The target was an AlpA family phage regulatory protein from Pseudomonadota.

Target sequence: MPSAYQSTKDLCERFRCSSRTLFRRMRRADNPFPAPAIAHAGSFNLWDADEVSAWETHERERSRNALTSFPAAASLGGQP

Starting nanobody binder, numbered sequentially along the chain: QVQLVESGGGVVQAGGSLRLSCAASGSGFIVVAIAWYRQAPGNVRRLVAAINLDDGSTNYEDSVRGRFTISRDNAENTVSLQMNSLKPEDTAIYYCNVIVRLLSTGLHTQSWGQGTQVTVSS

Predicted complex (target, then binder):
């Protein structure tokens, strides 16, 4: 099955963000933005579109869980 | 659909030269990059040289820098890899990799050639 890819420009347009933001997201410990699947000369990077969509789905879940995981766990000295 | 034509492989003595060619044809896309990768027996496929057709920038693996030259040919969407001062270590199957942007979706996809054997005898 052929993979489809998005460029840095495509992703900046998709997420309404800067390239600096994309690369910062790649360095996060929790749900890092995926690495480019194809990296050629210069700044030509391509990301697998399915990996980006999976990241986005997981990021929405992470944000939802953060809103529902309120501070009781910290006072118990452990995680659920 | 992208159609790829690869040519130029073969057997050559150490110190010799070969020229590989890769041509992409078809409709519904723009070719944005062409590269060669190579795979020696028992090893992973590795980038050898790439050219970005938008700005002309190139990249080379360190071991081939100064000996190999990737360049656009006069023919549309055709790129050549000139391989000079060949060494036995350059023996591998060379694969053309073509990246296109699809006009219908704006997404990129890649196509691989079937591979071309290059054998450098000592």
């Amino acid at each position: 099955m052929p993979s489809a890819y998005q460029s840095t420009k495509d992703l900046c347009e998709r997420f309404r963000c800067s390239s600096r933001t994309l690369f910062r997201r790649m360095r996060r410990a929790d749900n890092p933005f995926p690495a480019p699947a194809i990296a050629h000369a210069g700044s030509f990077n391509l990301w697998d579109a399915d990996e980006v969509s999976a990241w986005e789905t997981h990021e929405r879940e992470r944000s939802r869980n953060a809103l529902t995981s309120f501070p009781a766990a910290a006072s118990l000295g452990g995680q659920p | 659909q992208v159609q790829l034509v690869e040519s130029g492989g073969g057997v050559v003595q150490a110190g010799g030269s070969l020229r590989l060619s890769c041509a992409a044809s078809g409709s519904g896309f723009i070719v944005v990059a062409i590269a060669w990768y190579r795979q020696a027996p028992g090893n992973v496929r590795r980038l050898v040289a790439a050219i970005n057709l938008d700005d002309g920038s190139t990249n080379y693996e360190d071991s081939v820098r100064g000996r190999f030259t990737i360049s656009r040919d006069n023919a549309e969407n055709t790129v050549s890899l000139q391989m000079n001062s060949l060494k036995p270590e350059d023996t591998a199957i060379y694969y053309c990799n073509v990246i296109v942007r699809l006009l219908s979706t704006g997404l990129h996809t890649q196509s691989w050639g079937q591979g071309t054997q290059v054998t450098v005898s000592s």

Every structure and binding change described here was computed, not measured.

When Asn97→Phe was introduced into the binder's CDR3, the predicted complex with the target was weaker. Asn97 had only grazed the target's His40, and with phenylalanine there the binder could not be placed reliably. The large ring may have lacked room near His40, although no contacts could confirm this. The starting design remained the parent sequence.

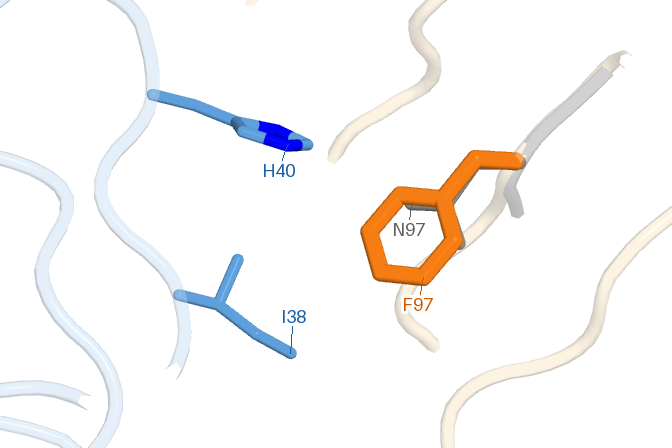
Asn97→Phe is laid onto the earlier design's pose near target Ile38 and His40, with the old side chain gray, the new one orange and target residues blue. Here and below, any dashes link polar atoms that lie close in one sampled model; only those that persist from model to model count as bonds in the text.

The Ala33→Ile variant, in CDR1, came out ahead of the parent sequence in predicted binding. Alanine had rested against the target's Phe44 alone, whereas isoleucine reached both Phe44 and His40. The larger branched side chain probably covered these rings better than a methyl group could, even though the binder's Ile99 lost its own contact with Phe44. The mutation was carried forward.

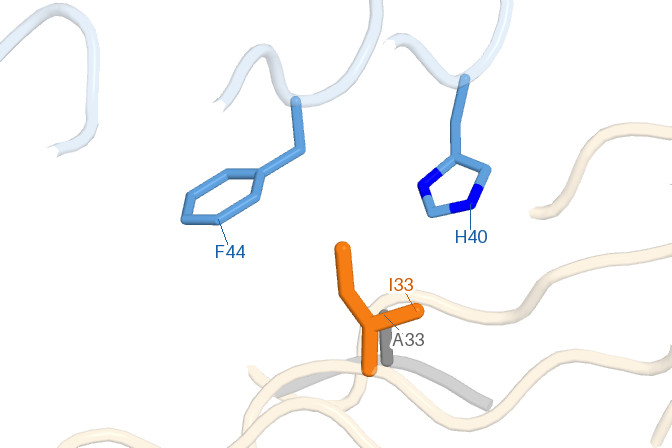
Ala33→Ile is shown with target His40 and Phe44.

Carrying Ile99→Ala, the binder was severely impaired in modelled binding relative to the parent sequence. This CDR3 isoleucine had lain against the target's Ile38 and Leu46, a natural match between aliphatic side chains. The alanine variant had no dependable pose. Shortening the side chain presumably left a gap over that hydrophobic patch, and Ile99 was retained.

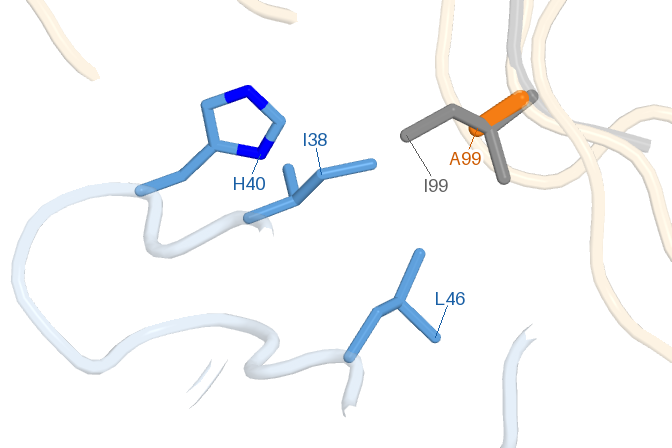
Ile99→Ala is laid onto the earlier design's pose beside target Ile38, His40 and Leu46.

As for Gln110→Thr, also in CDR3, this variant was predicted to bind the target more loosely. Glutamine had both hydrogen-bonded to the target's Tyr5 and packed against it. Threonine is polar too, but it is shorter and may have been unable to span the distance. The variant's pose was too uncertain to check this, and the parent sequence kept Gln110.

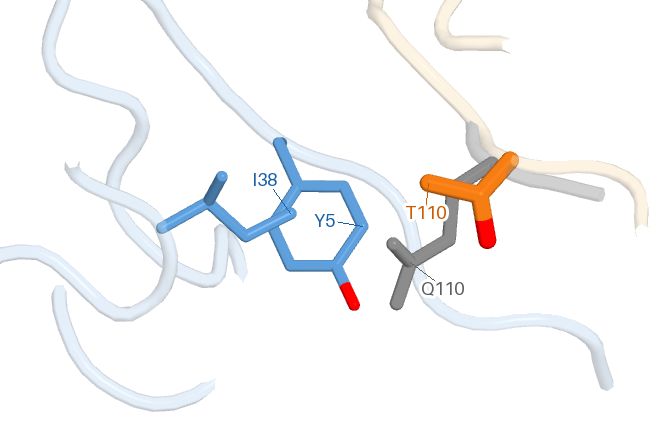
Gln110→Thr is shown with target Tyr5 and Ile38.

Predicted affinity for the His108→Leu variant went up. In CDR3, histidine had formed a backbone-to-backbone hydrogen bond with the target's Tyr5 and packed against Tyr5 and Leu46. Leucine preserved that bond and the Tyr5 packing, but exchanged Leu46 for Gln6 and Ser7, suggesting a better fit along the target's N-terminal segment.

Elsewhere, the binder's Ala50 and Asn52 picked up target Phe44, and its Asn59 gained a hydrogen bond to the backbone of target His40. Binder Val32 lost Phe44 and binder Ile99 lost Ile38. Some of the benefit may therefore have come from a wider resettling of the interface. Leu108 joined Ile33 in the parent sequence.

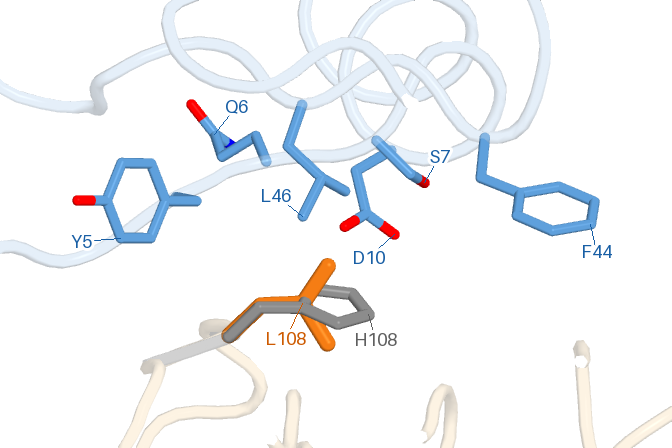
His108→Leu is shown with target Tyr5, Gln6, Ser7, Asp10, Phe44 and Leu46.

With Asn59→Ser in CDR2, the binder was expected to bind the target much as before. Asparagine had hydrogen-bonded to the target's Ser43 and to the backbone of His40 and Ala41. Serine gave up those bonds and packed against Phe44 instead. Either the new contact compensated, or the bonds had been worth little more than bonds to water. The mutation was not kept.

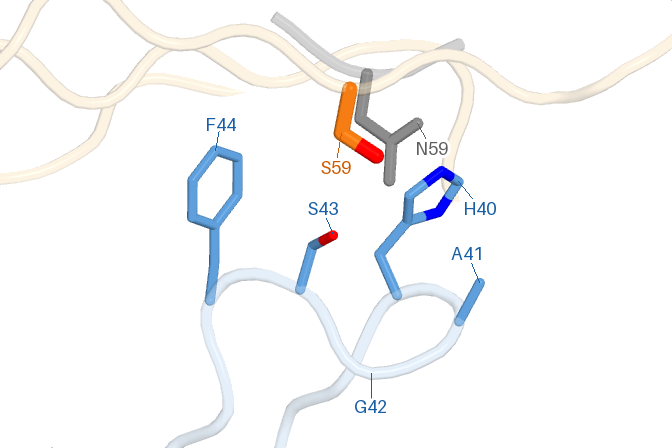
Asn59→Ser is shown with target His40, Ala41, Gly42, Ser43 and Phe44.

When Gln110→Lys was introduced, the modelled complex was weaker than that of the parent sequence. Lysine packed against the target's Tyr5 but did not reproduce glutamine's hydrogen bond to it. The binder's Ile33, Ala50 and Asn59 also lost contacts with target His40, while binder Tyr37 gained a hydrogen bond to His40 and Asn59 gained packing on target Phe44. Taken with the threonine result, this suggested that the position suited a long, neutral amide, so Gln110 stayed.

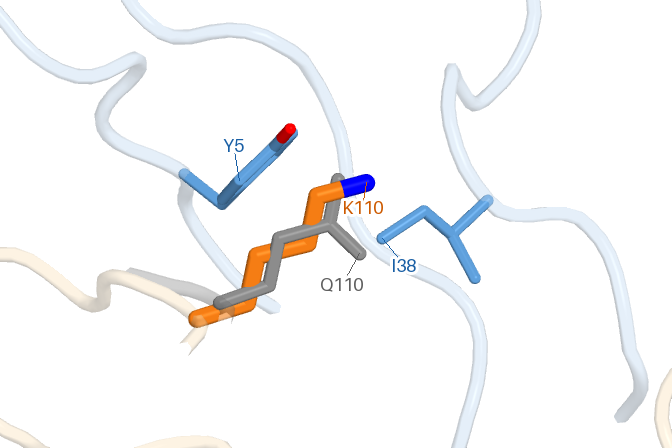
Gln110→Lys is shown with target Tyr5 and Ile38.

The Asn52→Trp variant fell far behind the parent sequence in predicted binding. Asn52, in CDR2, had sat against the target's Phe44, and with tryptophan no credible arrangement of the complex emerged. An indole can pack well on a phenyl ring when there is space, but here it was probably too bulky. The parent sequence was unchanged.

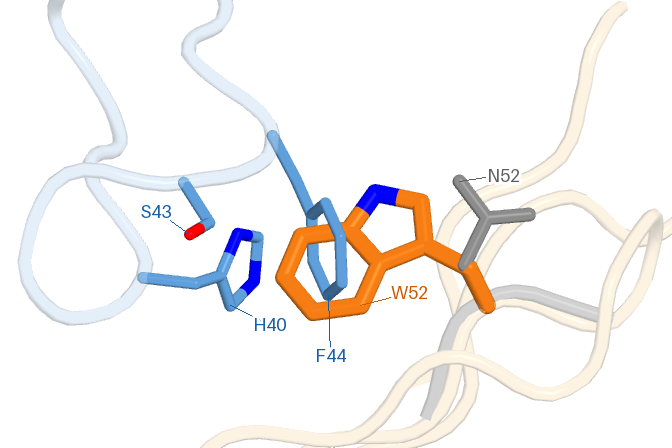
Asn52→Trp is laid onto the earlier design's pose beside target His40, Ser43 and Phe44.

Carrying Thr109→Tyr in CDR3, the binder was improved in predicted binding over the parent sequence. Threonine had only brushed the target's Ser3, Ala4 and Tyr5, whereas tyrosine packed against Pro2, Ser3 and Ala4. Aromatic rings often sit well against proline, and the broad side chain likely gave this N-terminal stretch a surface to rest on.

Meanwhile, binder Asn59 traded its hydrogen bond with target Ser43 for packing on Phe44, and binder Ile33 and Ala50 lost contact with target His40. Tyr109 was added to the parent sequence.

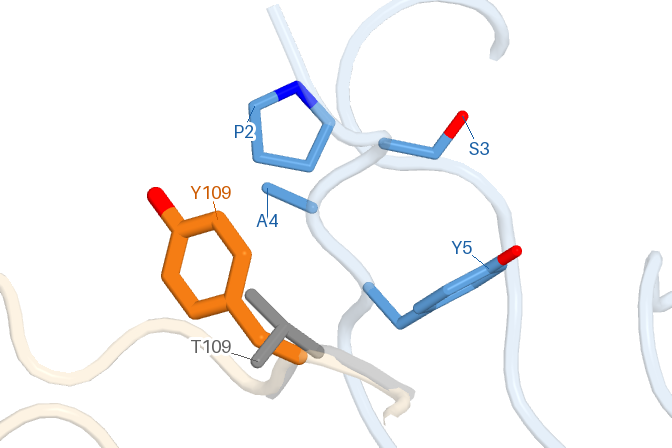
Thr109→Tyr is shown with target Pro2, Ser3, Ala4 and Tyr5.

In the case of Asn52→Leu, the binder was predicted to hold the target about as well as the parent sequence did. Leucine packed against the target's Phe44, as asparagine had. Binder Ile33 and Ala50 regained target His40 and binder Gln110 regained its hydrogen bond to target Tyr5, while binder Asn59 lost Phe44. Considering the tryptophan variant as well, size seemed to matter more than polarity at position 52. Asparagine was retained.

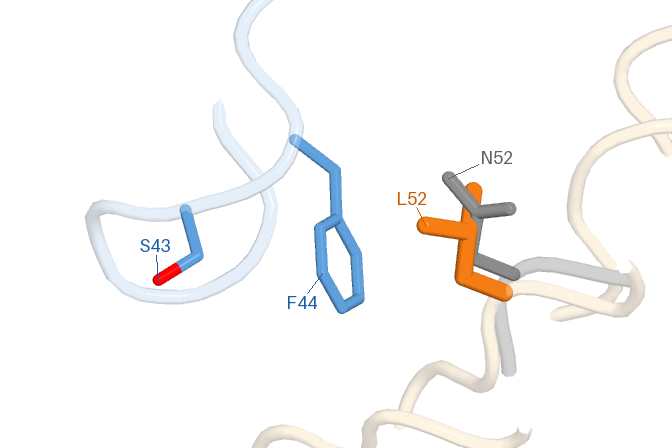
Asn52→Leu is shown with target Ser43 and Phe44.

Predicted affinity for the Tyr109→Arg variant went down. Arginine still packed against the target's Pro2 and Ala4 but lost tyrosine's contact with Ser3, and binder Asn59 came away from target Phe44. A flexible, charged side chain probably made a poorer surface than a flat ring for these small, uncharged residues. The parent sequence kept Tyr109.

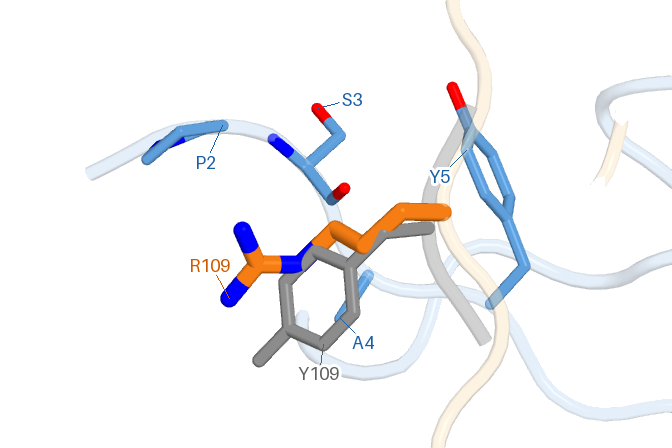
Tyr109→Arg is shown with target Pro2, Ser3, Ala4 and Tyr5.

With Asp54→Arg in CDR2, the binder was expected to bind about as avidly as before. Neither side chain made lasting contact with the target, which likely explains why reversing the charge mattered so little. Binder Ile33 and Ala50 gained packing on target His40, and binder Asn59 on target Ala41, without a net predicted benefit. The mutation was not carried forward.

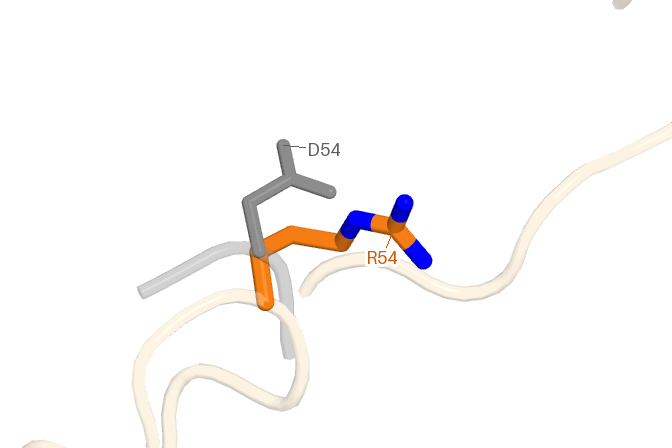
Asp54→Arg is shown with no target residue close enough to be drawn.

When Tyr109→Ala was introduced, the computed complex was weaker. Tyrosine's packing along the target's Pro2, Ser3 and Ala4 gave way to glancing contact with Ser3 and Tyr5. Binder Gln110 gained packing on target Ile38, but apparently not enough to compensate. This supported the idea that the tyrosine side chain itself was contributing, and it was retained.

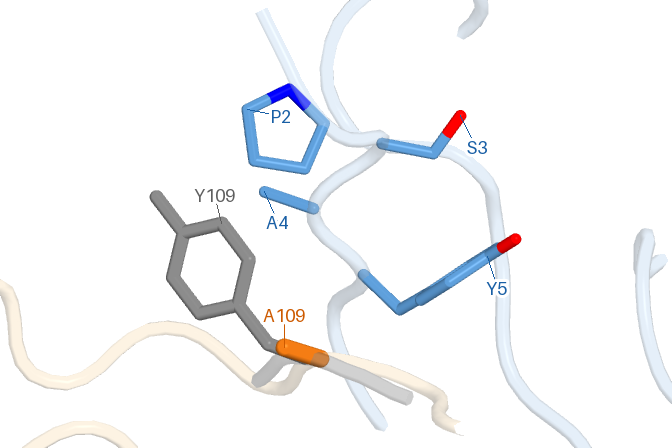
Tyr109→Ala is shown with target Pro2, Ser3, Ala4 and Tyr5.

The Gly106→Arg variant, in CDR3, came out roughly level with the parent sequence in predicted binding. Glycine had no consistent target contact, and arginine only skimmed the target's Asp10. The opposite charges did not form a salt bridge, perhaps because the long side chain remained mobile in solvent. Gly106 stayed.

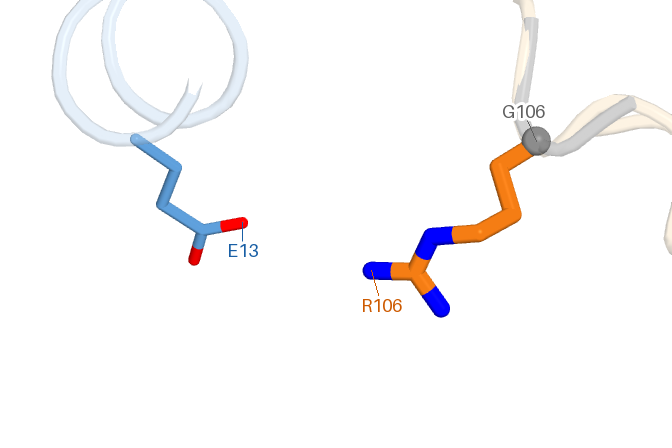
Gly106→Arg is shown with target Glu13.

Carrying Asp55→Asn in CDR2, the binder was essentially unchanged in modelled binding. Aspartate had made marginal contact with the target's Ser43, while asparagine made none that persisted, and binder Asn59 lost its packing on target Phe44. The negative charge at this edge of the interface seemed to contribute little. The parent sequence was left as it was.

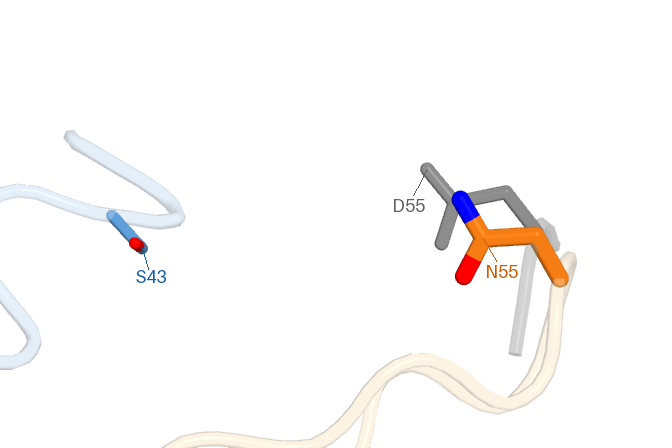
Asp55→Asn is shown with target Ser43.

As for Tyr109→Pro, this variant was predicted to bind the target far more loosely than the parent sequence. It removed the ring that had covered the target's Pro2, Ser3 and Ala4, and no trustworthy pose was obtained. Alanine had also removed that ring, at a smaller cost. Proline's constrained backbone may additionally have distorted the neighboring binder residue Leu108, whose main chain bonded to target Tyr5. The mutation was discarded.

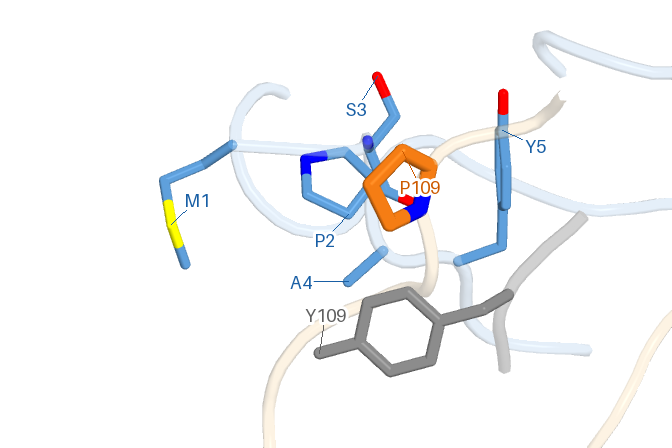
Tyr109→Pro is laid onto the earlier design's pose beside target Met1, Pro2, Ser3, Ala4 and Tyr5.

The best design overall carried Ala33→Ile/His108→Leu/Thr109→Tyr. Its predicted binding was far better than that of the starting design, although confidence in the modelled interface was only moderate.

Final sequence: QVQLVESGGGVVQAGGSLRLSCAASGSGFIVVIIAWYRQAPGNVRRLVAAINLDDGSTNYEDSVRGRFTISRDNAENTVSLQMNSLKPEDTAIYYCNVIVRLLSTGLLYQSWGQGTQVTVSS

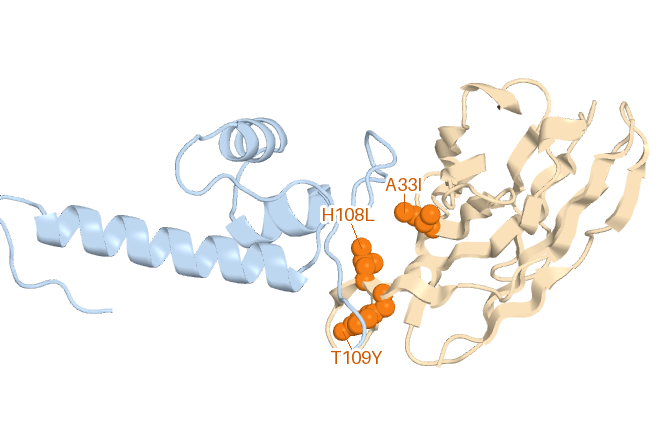
The whole final complex is shown with the target pale blue, the binder pale orange and the side chains that differ from the start as orange spheres.

The predictions favored a binder that engaged both the target's N-terminal segment, from Pro2 to Ser7, and its loop residues around His40, Phe44 and Leu46. Along the N-terminal segment, the preferred CDR3 had leucine at 108, with its backbone bonded to target Tyr5, and tyrosine at 109, covering target Pro2 to Ala4. Glutamine was favored at 110, though its hydrogen bond to Tyr5 came and went between models. Binder Leu107 packed on target Ala4 and Gln6, and binder Arg101 formed a salt bridge with target Asp10, but neither was varied.

Against the other patch, the predictions favored branched hydrophobic side chains, with binder Ile33 on target Phe44 and binder Ile99 on target Leu46. Binder position 52, also against Phe44, accepted a medium-sized residue, whether asparagine or leucine. The binder's framework residues Tyr37 and Leu47 met target His40, and its Ser57 hydrogen-bonded to target Ser43, all untested by mutation.

The changes to avoid, by these predictions, were a large aromatic ring at binder position 52 or 97, truncation at 99, threonine or lysine at 110, and arginine, alanine or especially proline at 109. Changing the charge at 54, 55 or 106, or swapping Asn59 for serine, offered no clear predicted gain.